Interviewer: The target is a bacterial cupin domain-containing protein: MKKNANLYDPSSASLSEEVTETLYVDEWVRIERIISTGQASPEGFWYDQKENEWVCVLEGQGAIQWEDGSTKVLDRGEWVLIPAHVRHRVLSTSATPPCIWLAFFWKC

The starting binder is a nanobody, numbered sequentially along its chain: EVQLVESGGGLVQPGRSLTLSCAASGFTVSNSTMGWYRQAPGKQRELVALIFAVITDYADSVKGRFTISRDNAKNSIYLQMNSLRPEDTALYYCAKAKMPGSLQGEEYYGYWGQGTQVTVSS

Here is the predicted structure of the unmutated complex.
Amino acid sequence: MKKNANLYDPSSASLSEEVTETLYVDEWVRIERIISTGQASPEGFWYDQKENEWVCVLEGQGAIQWEDGSTKVLDRGEWVLIPAHVRHRVLSTSATPPCIWLAFFWKC
Amino acid sequence: EVQLVESGGGLVQPGRSLTLSCAASGFTVSNSTMGWYRQAPGKQRELVALIFAVITDYADSVKGRFTISRDNAKNSIYLQMNSLRPEDTALYYCAKAKMPGSLQGEEYYGYWGQGTQVTVSS
């Protein structure tokens, strides 16, 4: 019998670095849990990914900024879809409590 | 301070193998996107391989011949290069991305080693 892991268990969190755990991957989709403790994208850094990304915040708060300057602050249970090649960055993440992200990536 | 130190380059005959190593300090390799880039004389620097978490990706020209790997205990990455060809001759760089993620463009890499020369000559 196999038990599922608990997405809310922050035991692998690090105060110095964002921690990414791959929950599932195949040729079509990748699922990650990401635990941030205040980490954010450096000035001038923009993600430009070839995957679509659906991401939600399970705990804490994370903010995403788009290249046009718009932002979305995600609280617990909130999500956003970021299409492939849409430039974005992590503006901020909460440290107390840690920001737990659940992200799905797939190619279009 | 982020430091990347490549080693293992040299002069080898076509068809032979070589292993490059990159010792990293100032950050945790297992939490980072790491890559091997190479630059041949007169050419632009190009991605050879990247590793992030369980994801590896390769340039088409090296698929099936080169393997990137990571040793978390040594905080290091490696590039195993088999069936070497003269066109693999280049200065090989270890690089760390500015942010984690499966990031292929050179602009995402903000930290670079000095490089190690690989020369494949008959």

Designer: Every structure and binding outcome here is a prediction, with no measurement behind it.

Interviewer: Consider Phe27Lys in the binder's CDR1. Is it predicted to raise, lower or preserve binding?

Designer: It is predicted to lower it. Phe27 only grazes target Glu17, and although lysine could in principle pair with that acid, the candidate has no reliable pose. The ring may help shape its own loop, but the contacts don't settle this. The starting design remains the baseline.

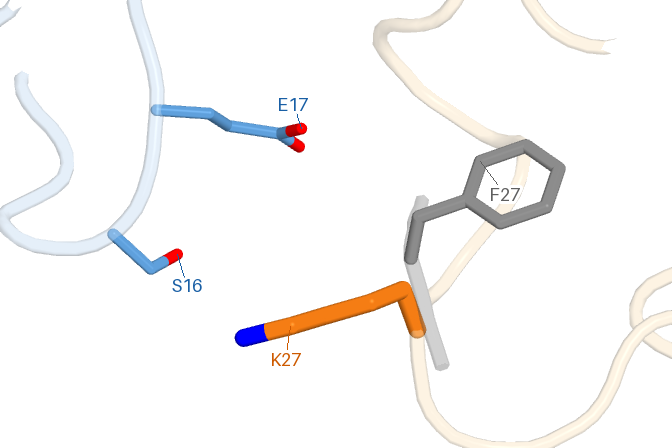
Phe27Lys is shown near target Ser16 and Glu17, with the old side chain gray, the new one orange and target residues blue. The close-ups each come from a single predicted structure, whose polar contacts are dashed; the description keeps to bonds found in a majority of the models.

Interviewer: Is Phe52Asn, in CDR2, likely to make the binder stickier?

Designer: No, likely far less sticky. Phe52 rests against Thr20 on a target strand, and with asparagine the binder cannot be placed with confidence. A small polar amide probably cannot replace the ring's broad nonpolar surface, so Phe52 stays.

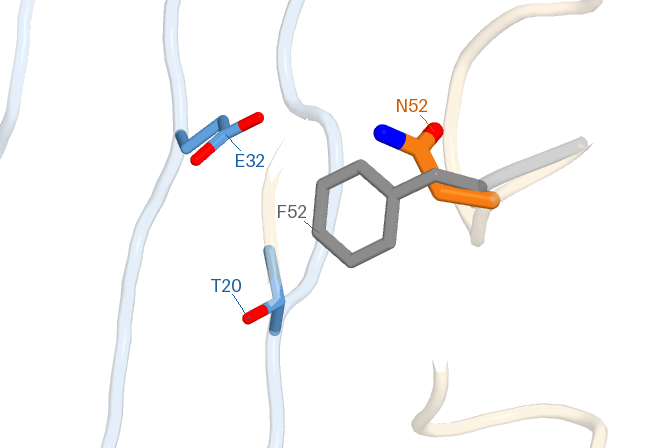
Phe52Asn is overlaid on the baseline pose, beside target Thr20 and Glu32.

Interviewer: Is a candidate combining Asn31Thr in CDR1 with Met99Phe in CDR3 likely to gain or lose affinity?

Designer: Likely to lose a great deal. The binder's Asn31 only brushes target Glu17, Glu18 and Val19, whereas Met99 nestles among target Ala40, Ser41, Pro42, Phe45 and Tyr47. The candidate's pose is uncertain. A rigid ring may fit that loop less well than flexible methionine, but either change could be responsible, and neither is kept.

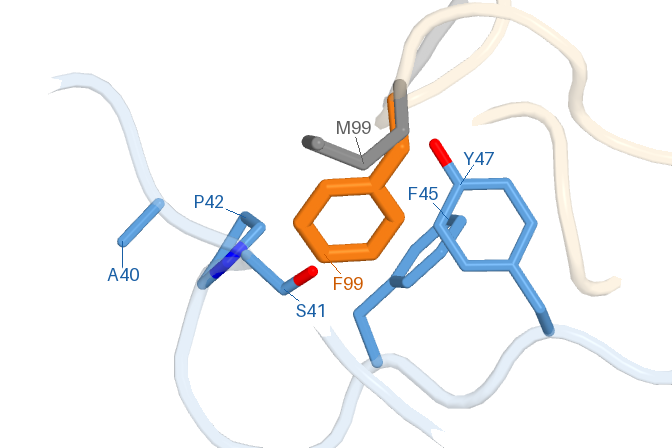
Met99Phe is overlaid on the baseline pose, among target Ala40, Ser41, Pro42, Phe45 and Tyr47.

Interviewer: Characterise the binding outcome of Asn31Thr paired with Leu103Phe in CDR3.

Designer: Severely impaired binding is predicted. Leu103 lies against target Tyr47, and no convincing complex emerges after the changes. Phenylalanine may be too bulky there, but this candidate shares Asn31Thr with the previous one, so the threonine could account for both results. The baseline stands.

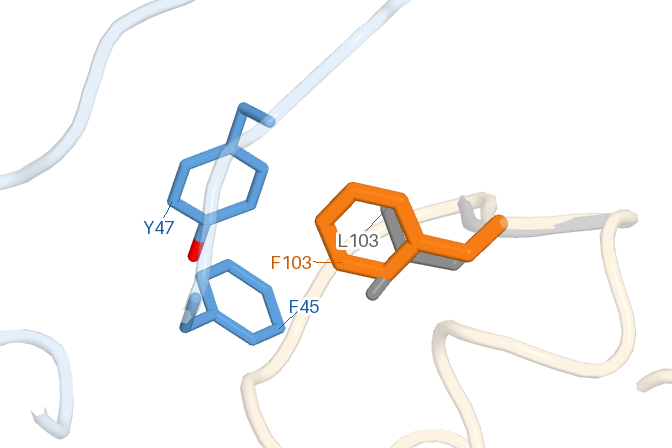
Leu103Phe is overlaid on the baseline pose, beside target Phe45 and Tyr47.

Interviewer: Consider Phe52Lys. Should we expect it to raise, lower or preserve binding?

Designer: Expect it to lower binding sharply. The ring that covers target Thr20 is gone, and the binder has no dependable placement. Lysine is longer than asparagine yet also fares badly, which suggests that reach alone cannot replace a flat hydrophobic face. Phenylalanine stays.

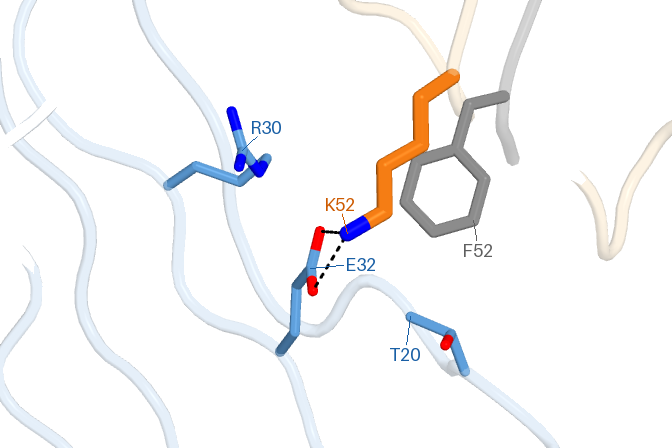
Phe52Lys is shown with target Thr20, Arg30 and Glu32.

Interviewer: Is Ser102Gln, in CDR3, likely to make the binder stickier?

Designer: No, likely much less sticky. Ser102 has no consistent partner on the target, yet glutamine leaves the whole pose in doubt. The contacts don't explain this loss, and the change is dropped.

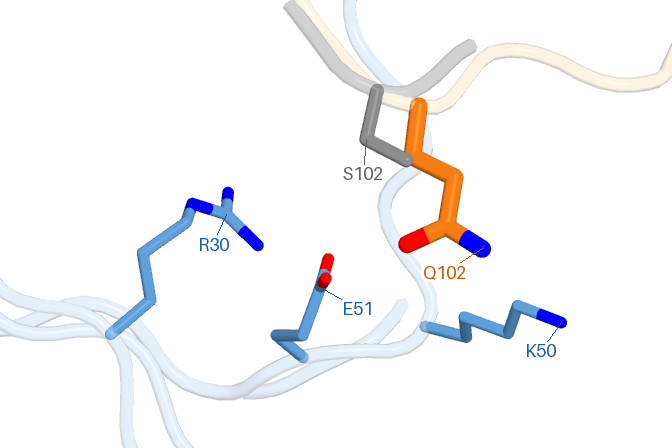
Ser102Gln is overlaid on the baseline pose, near target Arg30, Lys50 and Glu51.

Interviewer: Assess whether Ala53Asn, in CDR2, is likely to gain or lose affinity.

Designer: Likely to gain affinity. Alanine hardly reaches target Thr22, while asparagine hydrogen-bonds to that residue and to the backbone of target Thr20. Its amide seems to have the length and polarity to use groups this strand leaves available. This candidate becomes the baseline.

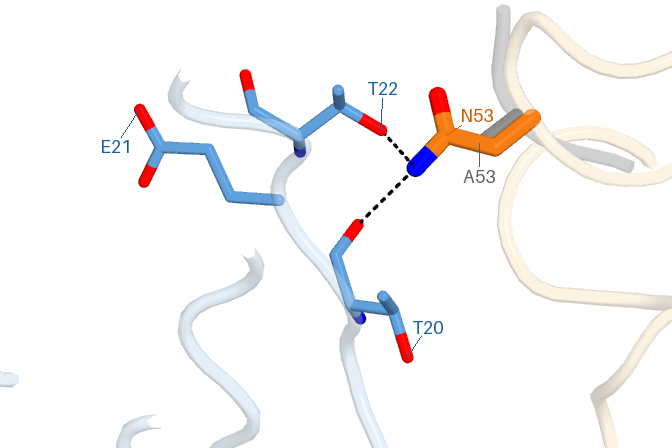
Ala53Asn is shown with target Thr20, Glu21 and Thr22.

Interviewer: How would you characterise the outcome of Phe27Tyr on that baseline?

Designer: Binding is predicted to weaken. Tyrosine lacks even phenylalanine's faint contact with target Glu17. The binder's Asn31 gains a hydrogen bond to the backbone of target Glu18, but its Thr28 loses its hydrogen bonds to target Glu17, and its Met99 leaves target Ala40. Since lysine also does worse, I infer that CDR1 sits better with a wholly nonpolar ring here. Phe27 is retained.

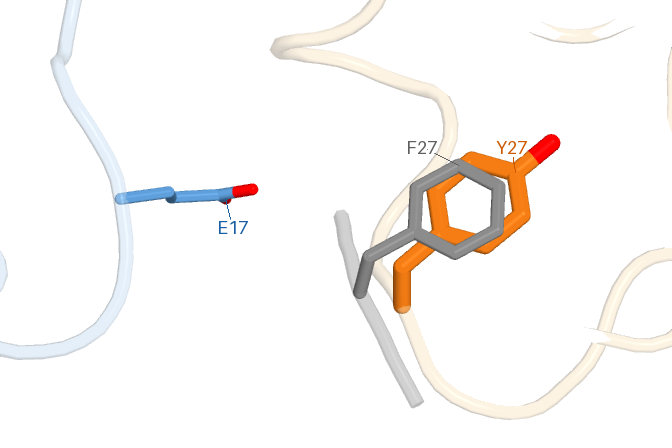
Phe27Tyr is shown beside target Glu17.

Interviewer: Consider Asn53Phe. Does it raise, lower or preserve predicted binding?

Designer: It lowers predicted binding greatly. Phenylalanine's side chain cannot make asparagine's hydrogen bonds to target Thr22 and the Thr20 backbone, and no trustworthy pose results. Even alanine allows a defined complex, so the ring's bulk probably adds to the cost. Asn53 stays.

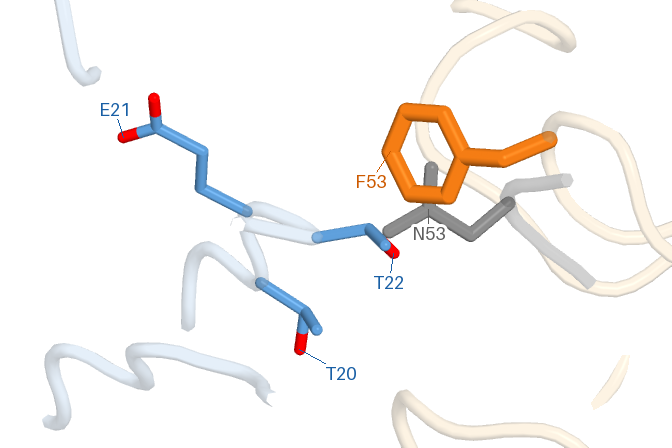
Asn53Phe is shown with target Thr20, Glu21 and Thr22.

Interviewer: Is Asn53Phe together with Ile55Arg, also in CDR2, likely to make the binder stickier?

Designer: No, likely far less sticky, again without a settled pose. Besides giving up Asn53's hydrogen bonds, this candidate puts a positive charge where Ile55 leans on target Arg30. Repulsion is plausible, but Asn53Phe is very damaging alone, so we learn only that arginine does not rescue it. Neither change carries forward.

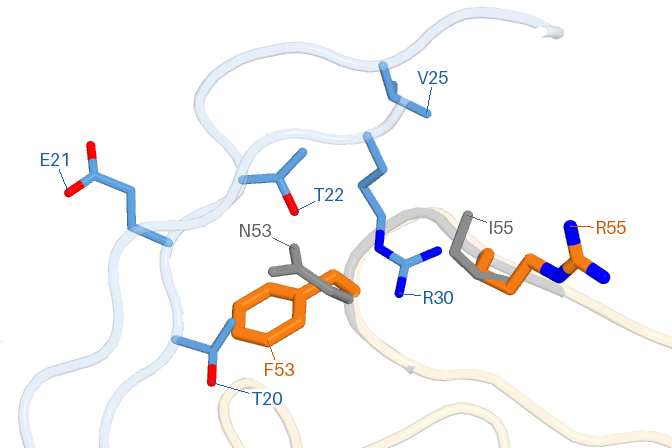
Asn53Phe and Ile55Arg are overlaid on the baseline pose, with target Thr20, Glu21, Thr22, Val25 and Arg30.

Interviewer: Assess whether Lys98Leu with Ser102Arg, both in CDR3, is likely to gain or lose affinity.

Designer: Likely to gain. Leucine keeps lysine's contact with target Phe45, offering that ring an uncharged partner. Where serine has no lasting contact, Arg102 forms a salt bridge with target Glu51, though it also approaches the like charge of target Arg30. Elsewhere, the binder's Phe52 adds contact with target Glu32, and its Thr28 backbone loses a hydrogen bond to target Glu17.

The salt bridge could explain why arginine is accepted where neutral glutamine is not, but neither change can be credited alone. Both join the baseline.

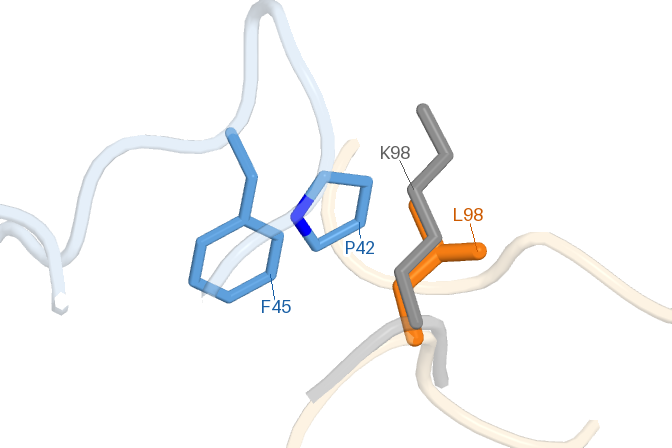
Lys98Leu is shown with target Pro42 and Phe45.

Interviewer: Characterise the binding outcome of Met99His.

Designer: Strongly impaired binding is expected. Methionine fits against target Ala40, Ser41, Pro42, Phe45 and Tyr47, whereas histidine gives no credible bound arrangement. A stiffer, more polar side chain probably suits this largely nonpolar patch poorly. The baseline keeps Met99.

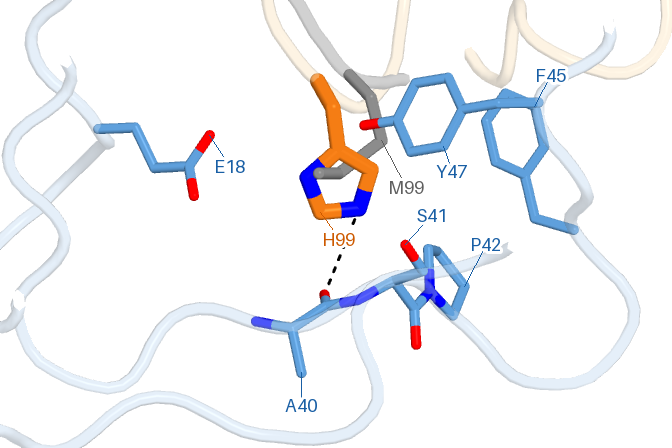
Met99His is shown among target Glu18, Ala40, Ser41, Pro42, Phe45 and Tyr47.

Interviewer: Consider Phe52Arg. Is binding predicted to rise, fall or hold?

Designer: It is predicted to fall steeply. Phe52 now lies against target Thr20 and Glu32. Arginine might seem a natural partner for the glutamate, but the candidate has no well-defined pose. As with asparagine and lysine, the likely problem is a polar group replacing the hydrophobic ring, so the baseline is unchanged.

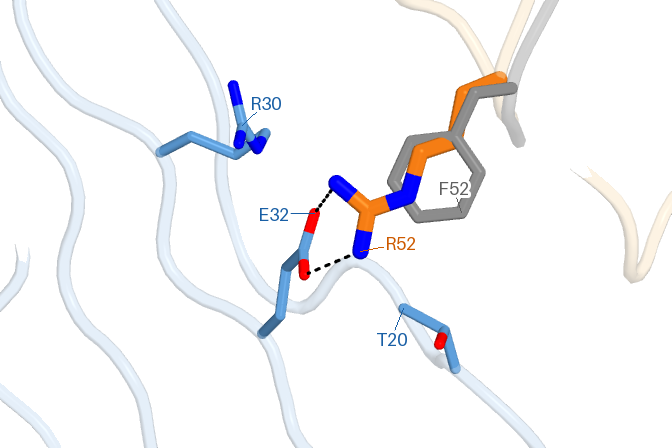
Phe52Arg is shown with target Thr20, Arg30 and Glu32.

Interviewer: Is Tyr108Trp, in CDR3, likely to make the binder stickier?

Designer: No, likely much less sticky. Tyrosine touches target Phe45 and hydrogen-bonds to the backbone of target Asp48. Tryptophan contacts target Gly44 and Phe45 but lacks that bond, and the binder shifts. Its Asn31 gains hydrogen bonds to the target backbone at Glu18 and Thr20, and its Leu103 reaches target Phe45.

However, binder Thr28 loses its bond to target Glu17, while binder Phe52 and Leu98 part from target Glu32 and Phe45, respectively. Tyrosine's size and hydroxyl may keep the interface aligned, and it stays.

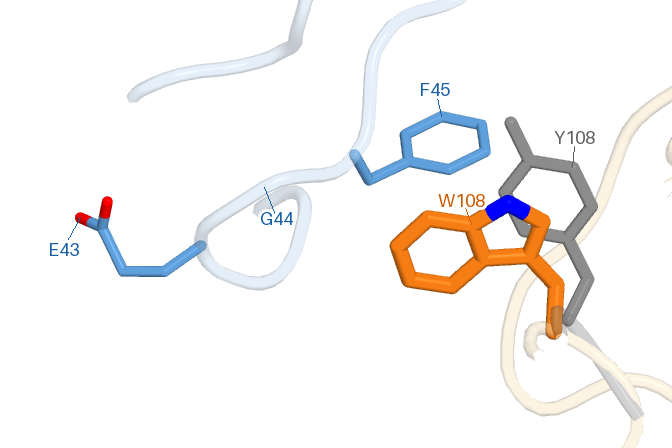
Tyr108Trp is shown near target Glu43, Gly44 and Phe45, with the baseline binder laid onto the candidate's pose.

Interviewer: Assess whether Met99Trp is likely to gain or lose affinity.

Designer: Likely to lose heavily. Locally it looks attractive: tryptophan keeps methionine's partners, adds target Gln39 and hydrogen-bonds to target Tyr47. Binder Leu103 also meets target Phe45, and binder Tyr108 bonds to the backbone of target Trp46.

Yet the binder's Thr28, Phe52 and Leu98 lose the same contacts as with Tyr108Trp. Accommodating the large ring may disturb the fit elsewhere, so extra contacts at one position need not improve the whole. Met99 remains.

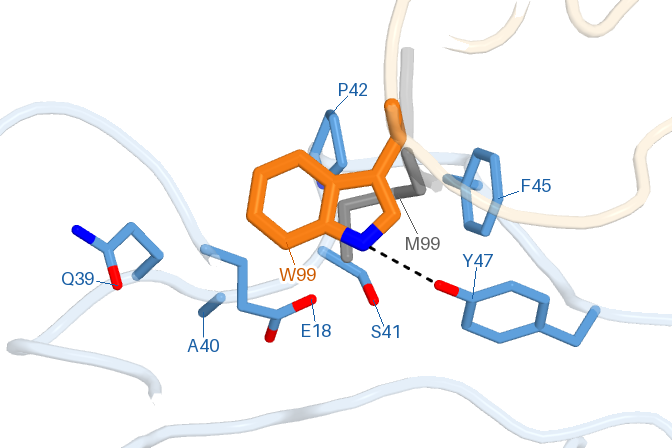
Met99Trp is shown among target Gln39, Ala40, Ser41, Pro42, Phe45 and Tyr47.

Interviewer: Characterise the binding outcome of Asn31His, in CDR1.

Designer: Improved binding is predicted. In the current baseline, Asn31 touches and hydrogen-bonds to target Glu17. Histidine gives up that bond but lies against both Glu17 and Val19 of the target, and the binder's Thr28 backbone regains its hydrogen bond to Glu17. The ring probably offers more packing surface while staying polar enough for this acidic stretch. The change is kept.

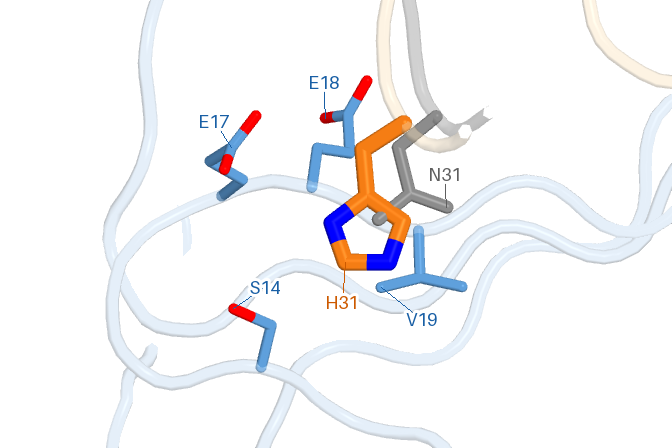
Asn31His is shown with target Ser14, Glu17, Glu18 and Val19.

Interviewer: Which design ranks best overall?

Designer: The one carrying Asn31His, Ala53Asn, Lys98Leu and Ser102Arg, which is predicted to bind far better than the start: EVQLVESGGGLVQPGRSLTLSCAASGFTVSHSTMGWYRQAPGKQRELVALIFNVITDYADSVKGRFTISRDNAKNSIYLQMNSLRPEDTALYYCAKALMPGRLQGEEYYGYWGQGTQVTVSS

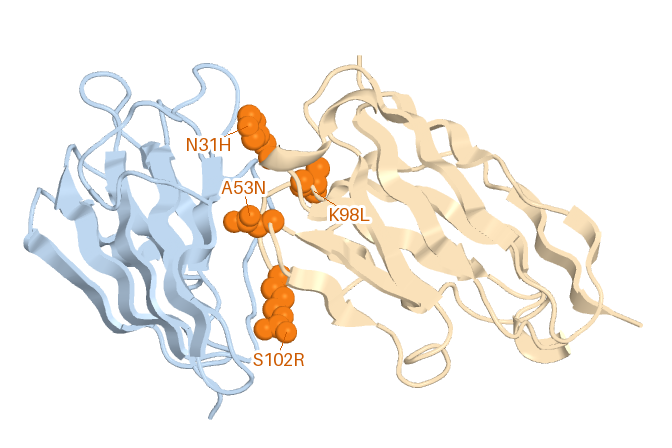
The whole complex is shown with the target pale blue, the binder pale orange and the side chains that differ from the start as orange spheres.

Interviewer: What does this target want from a binder?

Designer: The predictions favor closely fitted nonpolar side chains from CDR3 around target Phe45 and Tyr47: flexible Met99, flanked by Leu98 and Leu103. Polar links surround them, from binder Tyr108 to the target's Asp48 backbone, from the binder's Pro100 backbone to target Tyr47, and from binder Gln104 to target Lys50. Binder Arg102 pairs with target Glu51, though its benefit is seen only alongside Leu98.

Along the target's strands, they favor a CDR2 with hydrophobic Phe52 against target Thr20 and Glu32, and small, hydrogen-bonding Asn53 beside it. The binder's Val54 and Ile55 rest on target Thr22 and Arg30. In CDR1, they favor Thr28 bonding to target Glu17, His31 reaching target Val19, and phenylalanine at binder position 27.

They argue against polar or charged replacements at binder position 52, a bulky ring at 53, histidine or tryptophan at 99, glutamine at 102 and tryptophan at 108. Even residues that scarcely meet the target can matter, so judge each change by its predicted effect across the whole interface.